Interviewer: The target is probable plastid-lipid-associated protein 11 (PAP11) of Arabidopsis chloroplasts: CSIFANPAQRAKRKLLELISEEDRGLRTQKDPKKRDEIVNAIESMTVIGRSSITTDDSLSATWRLLWTTEKEQLFIIEKAGLFGTTAGDVLQVIDVNKRILNNVITFPPDGVFFVRSDIDIASPQRVNFRFNSAVLRGKNWELPLPPFGKGWFENVYMDGEIRVAKDIRGDYLIVDRAPYNWTESFV

The starting antibody Fv is: VH: QVQLQESGPGLVKPSQTLSLTCTVSGYTFTSYYIHWVRQAPGQGLEWMGSINPSGGSTSYNQKFKDRLTISKDTSKNQVVLTMTNMDPVDTATYYCARDSGYDLWYYGMDVWGHGTLVTVSS VL: DIVMTQTPLSLPVTPGEPASISCRASQSVSSYLAWYQQKPGQAPRLLIYDASNRATGIPPRFSGSGYGTDFTLTINNIESEDAAYYFCQQYDNWPYTFGEGTKVEIK

Predicted complex (target, then binder):
Amino acid sequence: CSIFANPAQRAKRKLLELISEEDRGLRTQKDPKKRDEIVNAIESMTVIGRSSITTDDSLSATWRLLWTTEKEQLFIIEKAGLFGTTAGDVLQVIDVNKRILNNVITFPPDGVFFVRSDIDIASPQRVNFRFNSAVLRGKNWELPLPPFGKGWFENVYMDGEIRVAKDIRGDYLIVDRAPYNWTESFV
Amino acid sequence: QVQLQESGPGLVKPSQTLSLTCTVSGYTFTSYYIHWVRQAPGQGLEWMGSINPSGGSTSYNQKFKDRLTISKDTSKNQVVLTMTNMDPVDTATYYCARDSGYDLWYYGMDVWGHGTLVTVSS
Amino acid sequence: DIVMTQTPLSLPVTPGEPASISCRASQSVSSYLAWYQQKPGQAPRLLIYDASNRATGIPPRFSGSGYGTDFTLTINNIESEDAAYYFCQQYDNWPYTFGEGTKVEIK
Repeated sequence: CSIFANPAQRAKRKLLELISEEDRGLRTQKDPKKRDEIVNAIESMTVIGRSSITTDDSLSATWRLLWTTEKEQLFIIEKAGLFGTTAGDVLQVIDVNKRILNNVITFPPDGVFFVRSDIDIASPQRVNFRFNSAVLRGKNWELPLPPFGKGWFENVYMDGEIRVAKDIRGDYLIVDRAPYNWTESFV
Repeated sequence: QVQLQESGPGLVKPSQTLSLTCTVSGYTFTSYYIHWVRQAPGQGLEWMGSINPSGGSTSYNQKFKDRLTISKDTSKNQVVLTMTNMDPVDTATYYCARDSGYDLWYYGMDVWGHGTLVTVSS
Repeated sequence: DIVMTQTPLSLPVTPGEPASISCRASQSVSSYLAWYQQKPGQAPRLLIYDASNRATGIPPRFSGSGYGTDFTLTINNIESEDAAYYFCQQYDNWPYTFGEGTKVEIK
């Protein structure tokens, strides 16, 4: 007998192919046809992930940005390129048991933009968050940034490799599990 | 100093396509989401959809998904609403409004245009 | 869609006195609720966001309260310029939805 890729694996492969050359979303900002293709592929993943629990312990990970529509992250990534530097990995570091989410944008060799948040599991797929603090840090300096807000996101699909989320504003986020753990080296 | 201004036809015949433009000034166009909200005469407000002008990402009220498109022109600081197959029940004042959010945060629509009345009639 | 129900739909008021408007959501919207004021012939004006936070430039006589499904806008010391329609709006789930409005008029 033969084994065929199931519909879920085909949908996941298509999504990952669609986002692979989009520069984490920077190219998609100017291409509504491509964005619509990606959003349609996300809706297929949402159907596949419907009724699954995406907020259990497996949500705790270092997640690495593959693609987003979120303007704030894309603006920060784009600005780095304009000043002759490059944003490195863009991360969400989640620990469900400690109820924290840290957003990290790295600027090698020494720069980091770091946002600390508290989280609360609102449903099997929804996470509420509240920003606590943000800092921009370089080699010998640190600049705390002001003030905080709150929102939610829903993980509409999650497996051992990727997570697909939609937030309160209708923005999308696609991340994979980083092959490393990021830890905050300051407190 | 922050201003949003709607422009477009005041009268549209049934089955025709409406195109409305929201022109913004007084702030950085790509920094804030733009929403479209309509209000039929003597009735309440109805959210139609929004656009993130930085990336062109849109969200639509499912009621309008098949006939509504929201787009942007960054060089002109404009957001465009296009709605096909207009019907007399679509007669309303159409507003564009700026989202006052910060990052993943929604603080309501803090700046509104003056609105433009669109009448759909033979 | 989350239905937002406002009561009363019409509220006659006397200047100097307090007034309250109720907004009920058909399911919990947590604290994701805003209030707007709309005067005749004008666009809406944001008063309150996140259920209880006043928007920039809004006088302290306006306050909001509530969580979950039941929310209240309170206007203390009504002034004649407060005659307007008032709308609540939830932003917990798509689509965003508004209440039907409450007409506040000077008695």

Where is the site?

Designer: It spans helix residues such as Arg35 and Glu72, strand residues such as Phe131 and Lys150, and loop residues such as Phe148 and Arg169. Target residues have no prefix, while H: and L: mark the heavy and light chains, each numbered sequentially. Nothing here is measured; every structure and outcome is a prediction.

Interviewer: Would a design with H:Trp105 to Phe, L:Ser30 to Asp and L:Ser31 to Asp beat the start at binding?

Designer: The prediction is yes, so it becomes the baseline, the design we build on. Neither version is placed reliably on the target, so contacts can't explain the gain.

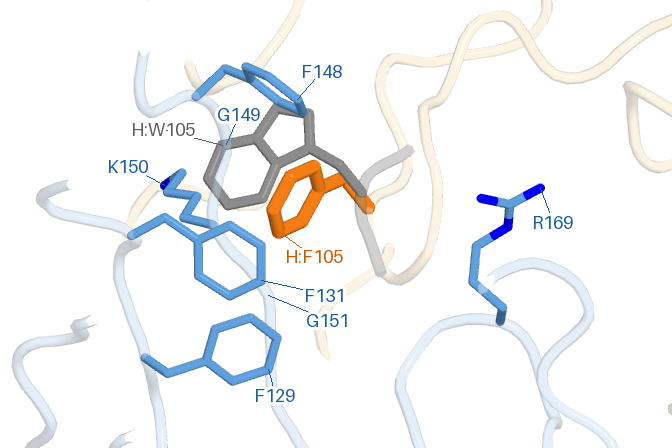
H:Trp105 to Phe near Phe131, Phe148 and Lys150, with the old side chain gray, the new orange and target residues blue. Here and below, any dashes link polar atoms that lie close in one sampled model; the text goes by what most predictions agree on, which may be fewer bonds.

Interviewer: Would H:Tyr107 to Trp, with L:Asp30 and L:Asp31 to Ser, be a gain or a loss?

Designer: A predicted loss. The placement stays uncertain, and I can't separate adding the larger ring from removing the charges.

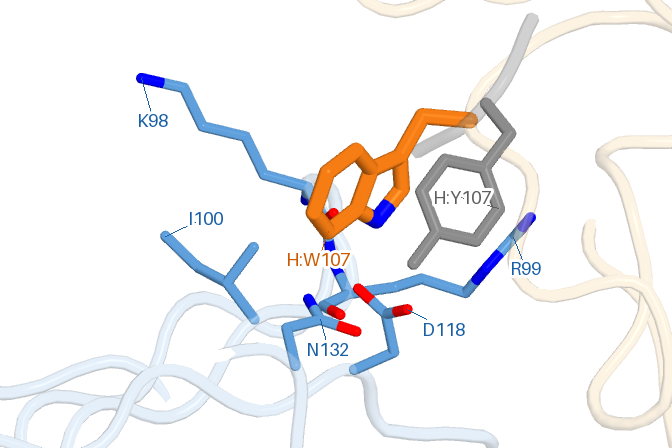
H:Tyr107 to Trp near Lys98, Arg99 and Ile100, with the old binder laid onto the new pose.

Interviewer: H:Leu104 to Phe, again with L:Asp30 and L:Asp31 to Ser: keep or toss?

Designer: Toss; modelled binding worsens. There are still no dependable contacts, but both losing designs remove the aspartates, which suggests they matter.

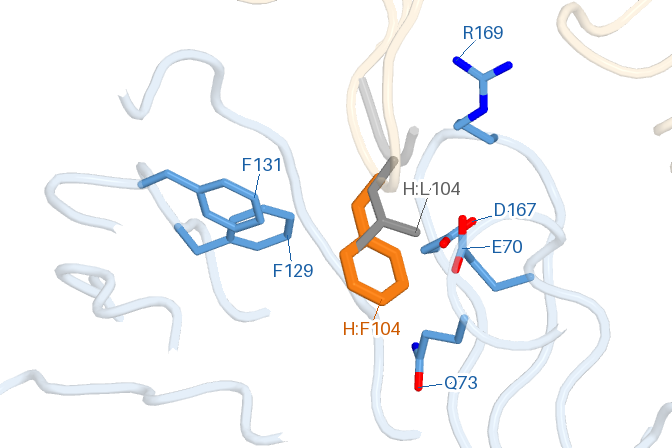
H:Leu104 to Phe near Glu70, Phe129 and Phe131.

Interviewer: If H:Ser57 to Tyr were built, would it beat the baseline?

Designer: Most likely, by a large predicted margin, and it carries forward. The complex now has a well-defined arrangement, with this CDR-H2 tyrosine against Arg35, Val39, Trp67 and Thr69. Its ring probably covers a partly nonpolar surface that serine is too small to reach.

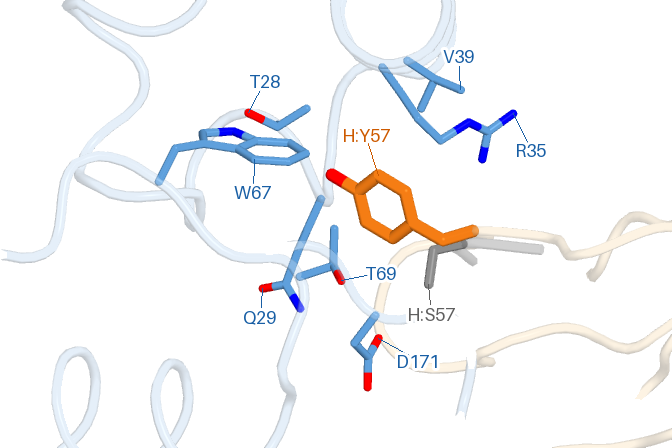
H:Ser57 to Tyr near Arg35, Val39, Trp67 and Thr69.

Interviewer: Are L:Asp31 to Arg and L:Tyr32 to Asn a gain or a loss?

Designer: A large computed loss. In the baseline's CDR-L1, L:Asp31 forms a salt bridge with Lys150, while L:Tyr32 hydrogen-bonds to the Gly151 backbone and lies against Trp152 and Ile168. Afterward the placement is unreliable. Putting a positive charge near lysine and removing the ring could each contribute.

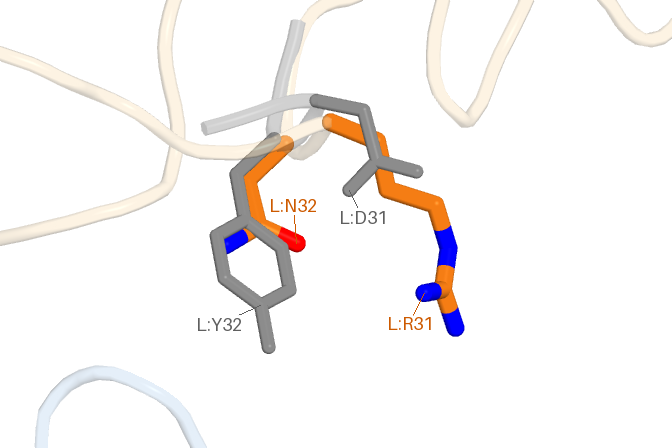
L:Tyr32 to Asn and L:Asp31 to Arg, with the old binder laid onto the new pose.

Interviewer: H:Ser50 to Ile, H:Asp103 to Tyr and H:Tyr107 to Ser: keep or toss?

Designer: Either; predicted binding is about even, so the baseline stays. H:Ile50 reaches Arg169, and H:Tyr103 replaces an acid close to Glu72 with a ring against Glu72, Phe131 and Phe148. H:Ser107 gives up faint contact with Phe148 and Gly149. The added packing brings no net benefit.

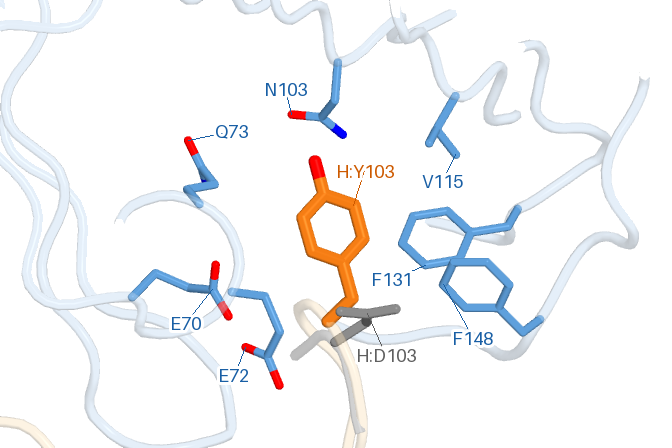
H:Asp103 to Tyr near Glu72, Phe131 and Phe148.

Interviewer: Would L:Asp30 and L:Asp31 to Ser, by themselves, beat the baseline?

Designer: Probably not; the design is predicted to fall far short. It gives up L:Asp30's hydrogen bond to Asn128 and L:Asp31's salt bridge to Lys150, and no clear docking remains. This isolates the pair's value, though not each member's share.

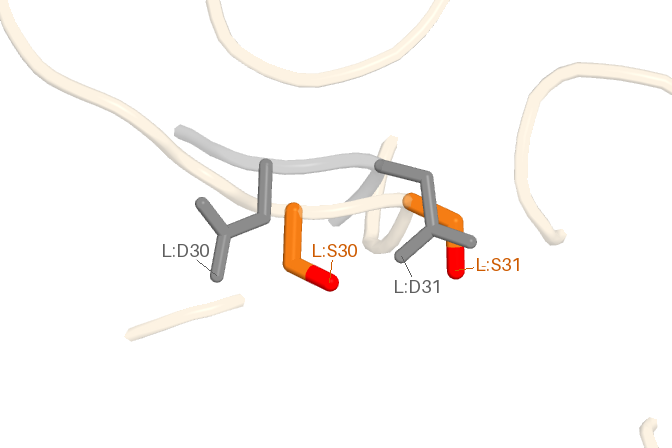
L:Asp30 and L:Asp31 to Ser, with the old binder laid onto the new pose.

Interviewer: Would just H:Asp103 to Tyr and H:Tyr107 to Ser be a gain or a loss?

Designer: A predicted gain, and the new baseline. H:Tyr103 rests on Phe148, which H:Phe105 leaves, and H:Ser107 makes no lasting contact. Relieving repulsion with Glu72 may help. The earlier version differs only by H:Ile50, which apparently cancels the gain in this setting.

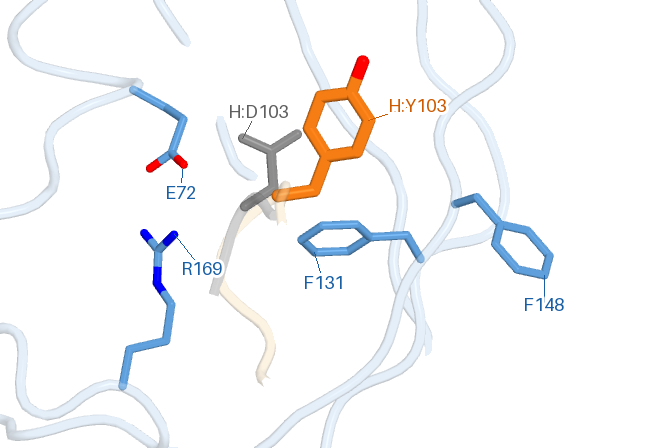
H:Asp103 to Tyr near Glu72, Phe148 and Arg169.

Interviewer: H:Tyr102 to Ser, H:Leu104 to Phe, H:Ser107 to Tyr and L:Asp92 to Asn: keep or toss?

Designer: Keep them all; computed binding improves. H:Phe104 adds Gln73 and Phe129 to leucine's contact with Glu70, and H:Phe105 settles against Phe131 and Phe148. L:Asn92 trades a salt bridge with Arg126 for a hydrogen bond, retaining the backbone bond. No single replacement can take the credit.

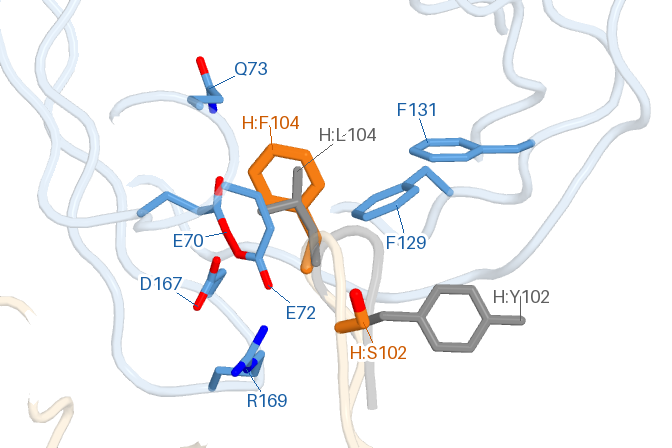
H:Leu104 to Phe and H:Tyr102 to Ser near Glu70, Glu72, Gln73 and Phe129.

Interviewer: Would H:Gly55 to Asp with L:Asn92 to Asp outdo that?

Designer: Probably not; expected binding is far worse. The baseline has H:Gly55 making a backbone hydrogen bond to Arg35 and L:Asn92 bonding to Arg126, but this design has no trustworthy placement. Earlier designs dock with L:Asp92, so I suspect the loss of glycine, which allows backbone shapes that other residues resist.

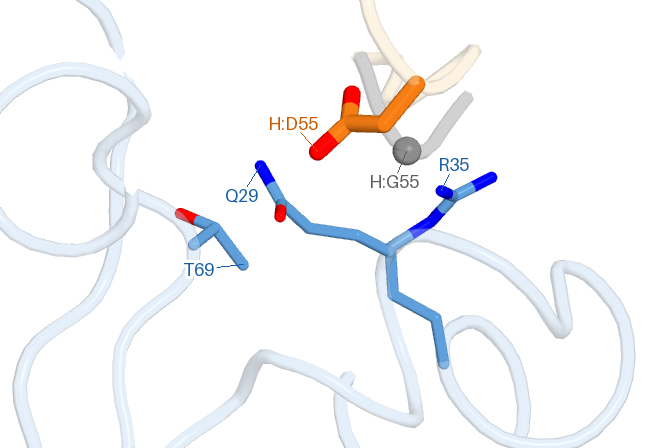
H:Gly55 to Asp near Gln29, Arg35 and Thr69.

Interviewer: H:Ser102 to Asp, H:Tyr103 to Trp and H:Phe104 to Leu: gain or loss?

Designer: Neither, as modelled, so the baseline holds. H:Trp103 keeps the backbone bond to Glu72 and reaches Ile76 and Phe148, while H:Leu104 exchanges Glu70, Gln73 and Phe129 for Phe131. H:Asp102 stays peripheral. The packing changes may offset each other.

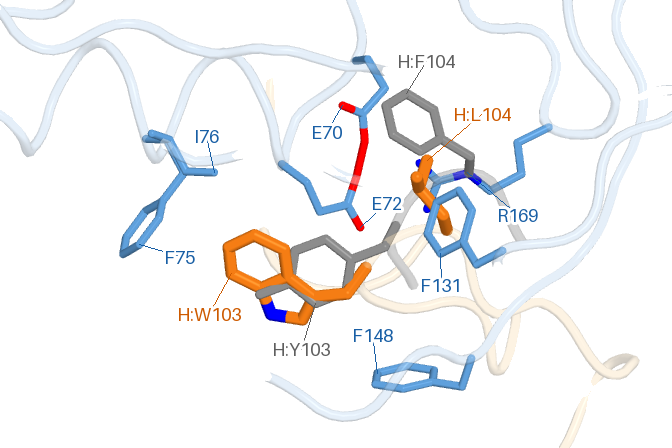
H:Tyr103 to Trp and H:Phe104 to Leu near Glu72, Ile76, Phe131 and Phe148.

Interviewer: H:Ser50 to Met: keep or toss?

Designer: Either; predicted binding is essentially unaffected, and serine stays. Methionine leans on Arg169 where serine has no stable contact, so simply filling this space seems insufficient.

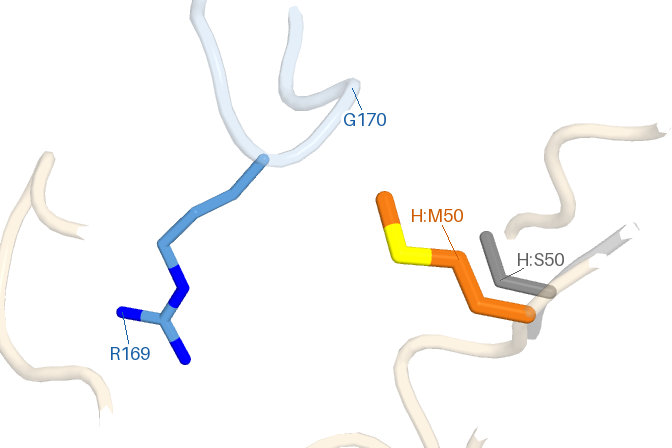
H:Ser50 to Met near Arg169 and Gly170.

Interviewer: Would H:Ser102 to Arg, H:Phe104 to Leu and H:Tyr107 to Ser beat the baseline?

Designer: Probably not; the prediction falls short. H:Arg102 only grazes Glu72 and Arg169, as serine does, and gains no salt bridge. H:Leu104 swaps Gln73 and Phe129 for Phe131, and H:Ser107 loses a light touch on Gly149. The contacts don't single out a cause.

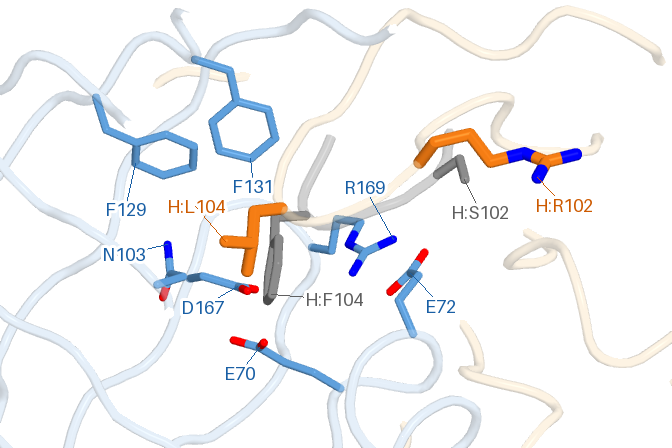
H:Phe104 to Leu and H:Ser102 to Arg near Glu70, Glu72, Phe131 and Arg169.

Interviewer: Would H:Ser102 to Asp with L:Tyr32 to Trp be a gain or a loss?

Designer: A slight predicted gain, and both carry forward. L:Trp32 loses tyrosine's hydrogen bond to Gly151 but covers Lys150 as well as Gly151, Trp152 and Ile168. H:Asp102 moves against Glu72 despite their like charges. The broader ring may be what helps, but it isn't isolated.

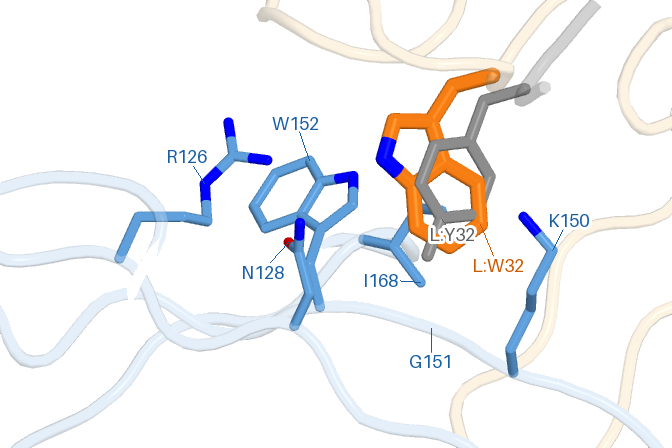
L:Tyr32 to Trp near Lys150, Gly151, Trp152 and Ile168.

Interviewer: H:Ser31 to Asp, H:Ser59 to Asn and H:Phe104 to Leu: keep or toss?

Designer: Either; computed binding is level, so none is adopted. H:Asp31 retains the backbone bond to Lys71, H:Asn59 gains a hydrogen bond to Lys166, and H:Leu104 shifts from Phe129 to Phe131. H:Tyr103 lets go of Glu72, perhaps offsetting any benefit.

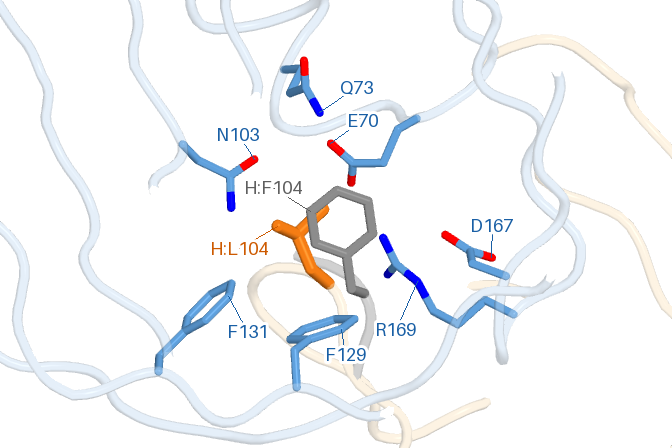
H:Phe104 to Leu near Glu70, Phe129 and Phe131.

Interviewer: Would H:Ser50 to Ile with H:Phe104 to Leu beat the baseline?

Designer: Probably not; they're predicted to be even, and the baseline stays. H:Ile50 meets Arg169, while H:Leu104 leaves Glu70 and Phe129 for Val115 and Phe131. CDR-H2 loses hydrogen bonds to Gln29 and Arg35, so this looks like a trade.

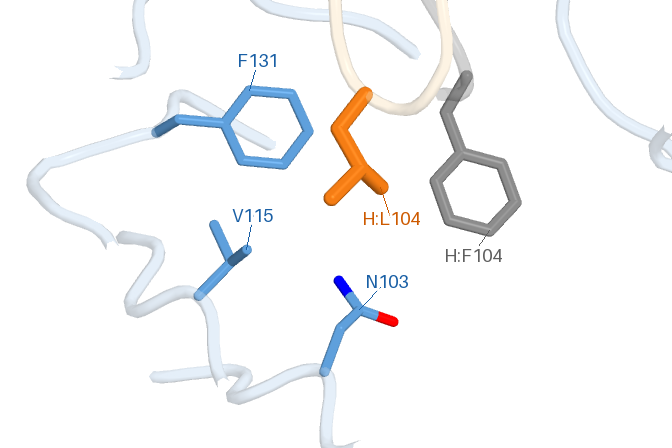
H:Phe104 to Leu near Asn103, Val115 and Phe131, with the old binder laid onto the new pose.

Interviewer: H:Ser59 to Asn and H:Gly101 to Ser: gain or loss?

Designer: Neither is expected, so nothing changes. H:Asn59 again bonds to Lys166, but H:Ser101 loses glycine's backbone hydrogen bond to Arg169, and the effects may cancel.

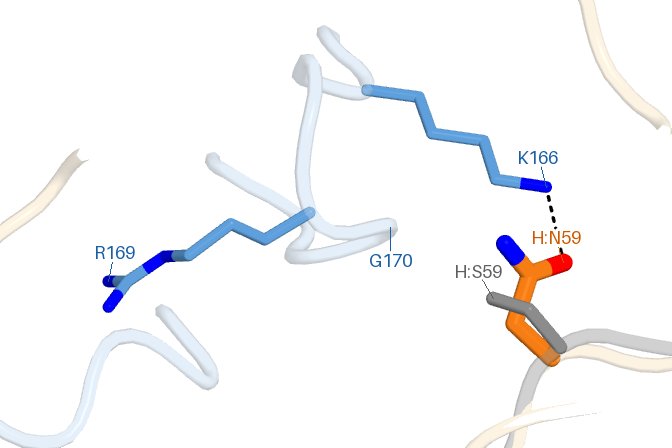
H:Ser59 to Asn near Lys166, Arg169 and Gly170.

Interviewer: H:Ser59 to Asn, H:Phe104 to Leu and L:Trp32 to Tyr: keep or toss?

Designer: Toss; modelled binding worsens slightly. H:Asn59 bonds to Lys166 and H:Leu104 adds Phe131. L:Tyr32 hydrogen-bonds to Asn128 and Gly151 but uncovers Lys150. Both heavy-chain replacements also appear in neutral designs, hinting that tryptophan's surface is worth more here than tyrosine's bonds.

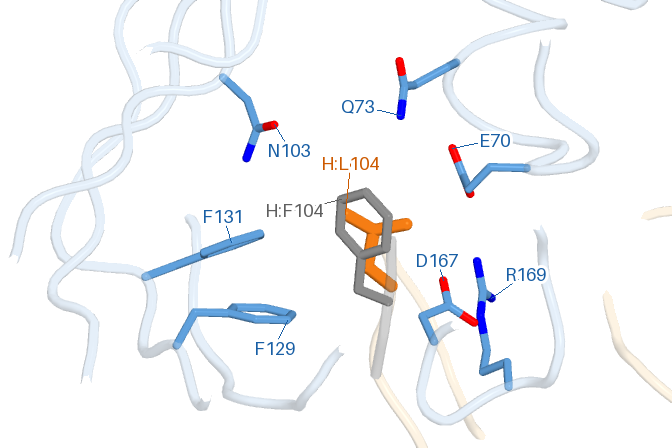
H:Phe104 to Leu near Glu70, Phe129 and Phe131.

Interviewer: Would H:Ser31 to Asp, H:Ser50 to Ile and H:Phe104 to Leu beat the baseline?

Designer: Most likely, by a slight predicted margin, and all are kept. H:Asp31 preserves the backbone bond to Lys71, H:Ile50 brushes Arg169, and H:Leu104 holds Glu70 and Phe129. H:Ser59 gains a bond to Lys166. Without H:Asp31 this combination is only even, so an acid near Lys71 may help here, though no salt bridge appears and it brings no gain alongside H:Asn59.

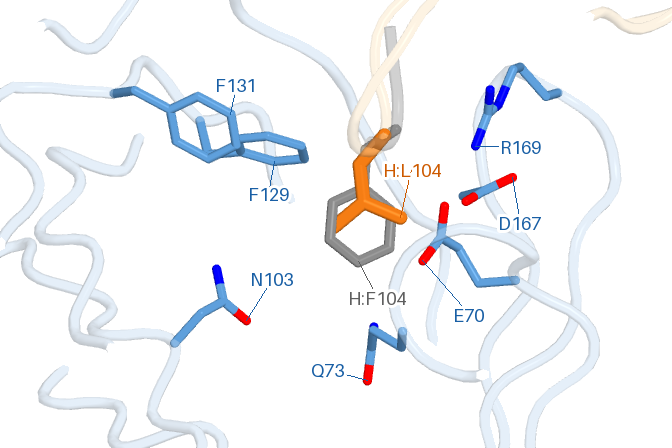
H:Phe104 to Leu near Glu70, Gln73 and Phe129.

Interviewer: Which design is best overall?

Designer: That one, with a confidently modelled interface and far better predicted binding than the start: VH: QVQLQESGPGLVKPSQTLSLTCTVSGYTFTDYYIHWVRQAPGQGLEWMGIINPSGGYTSYNQKFKDRLTISKDTSKNQVVLTMTNMDPVDTATYYCARDSGDYLFYYGMDVWGHGTLVTVSS VL: DIVMTQTPLSLPVTPGEPASISCRASQSVDDWLAWYQQKPGQAPRLLIYDASNRATGIPPRFSGSGYGTDFTLTINNIESEDAAYYFCQQYNNWPYTFGEGTKVEIK

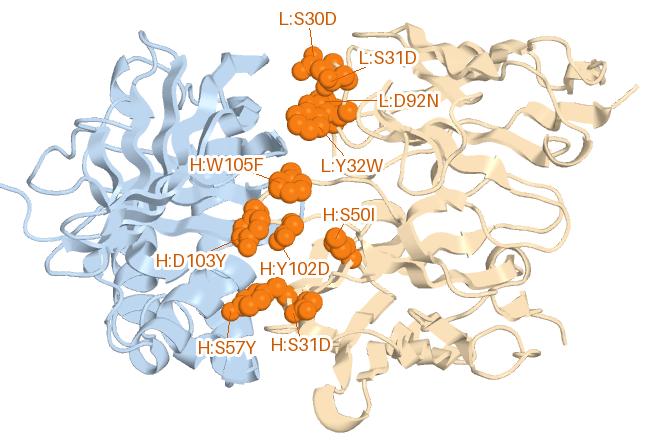
The whole complex, with the target pale blue, the binder pale orange and side chains that differ from the start as orange spheres.

Interviewer: What does this target want from a binder?

Designer: The predictions most clearly favor an aromatic H:Tyr57 against Arg35, Val39 and Trp67, and the acidic pair L:Asp30 and L:Asp31 facing Asn128 and Lys150. They also favor a ring over Trp152 and Ile168, with L:Trp32 perhaps slightly ahead of tyrosine.

Less directly, they favor hydrophobic CDR-H3 side chains against Phe129, Phe131 and Phe148: aromatics at H:103 and H:105, and leucine or phenylalanine at H:104. A polar L:Asn92 suits Arg126.

They argue against removing the CDR-L1 acids or pairing a positive L:31 with a small L:32, and probably against replacing H:Gly55. Extra contacts at H:50 or H:59 don't reliably improve predicted binding.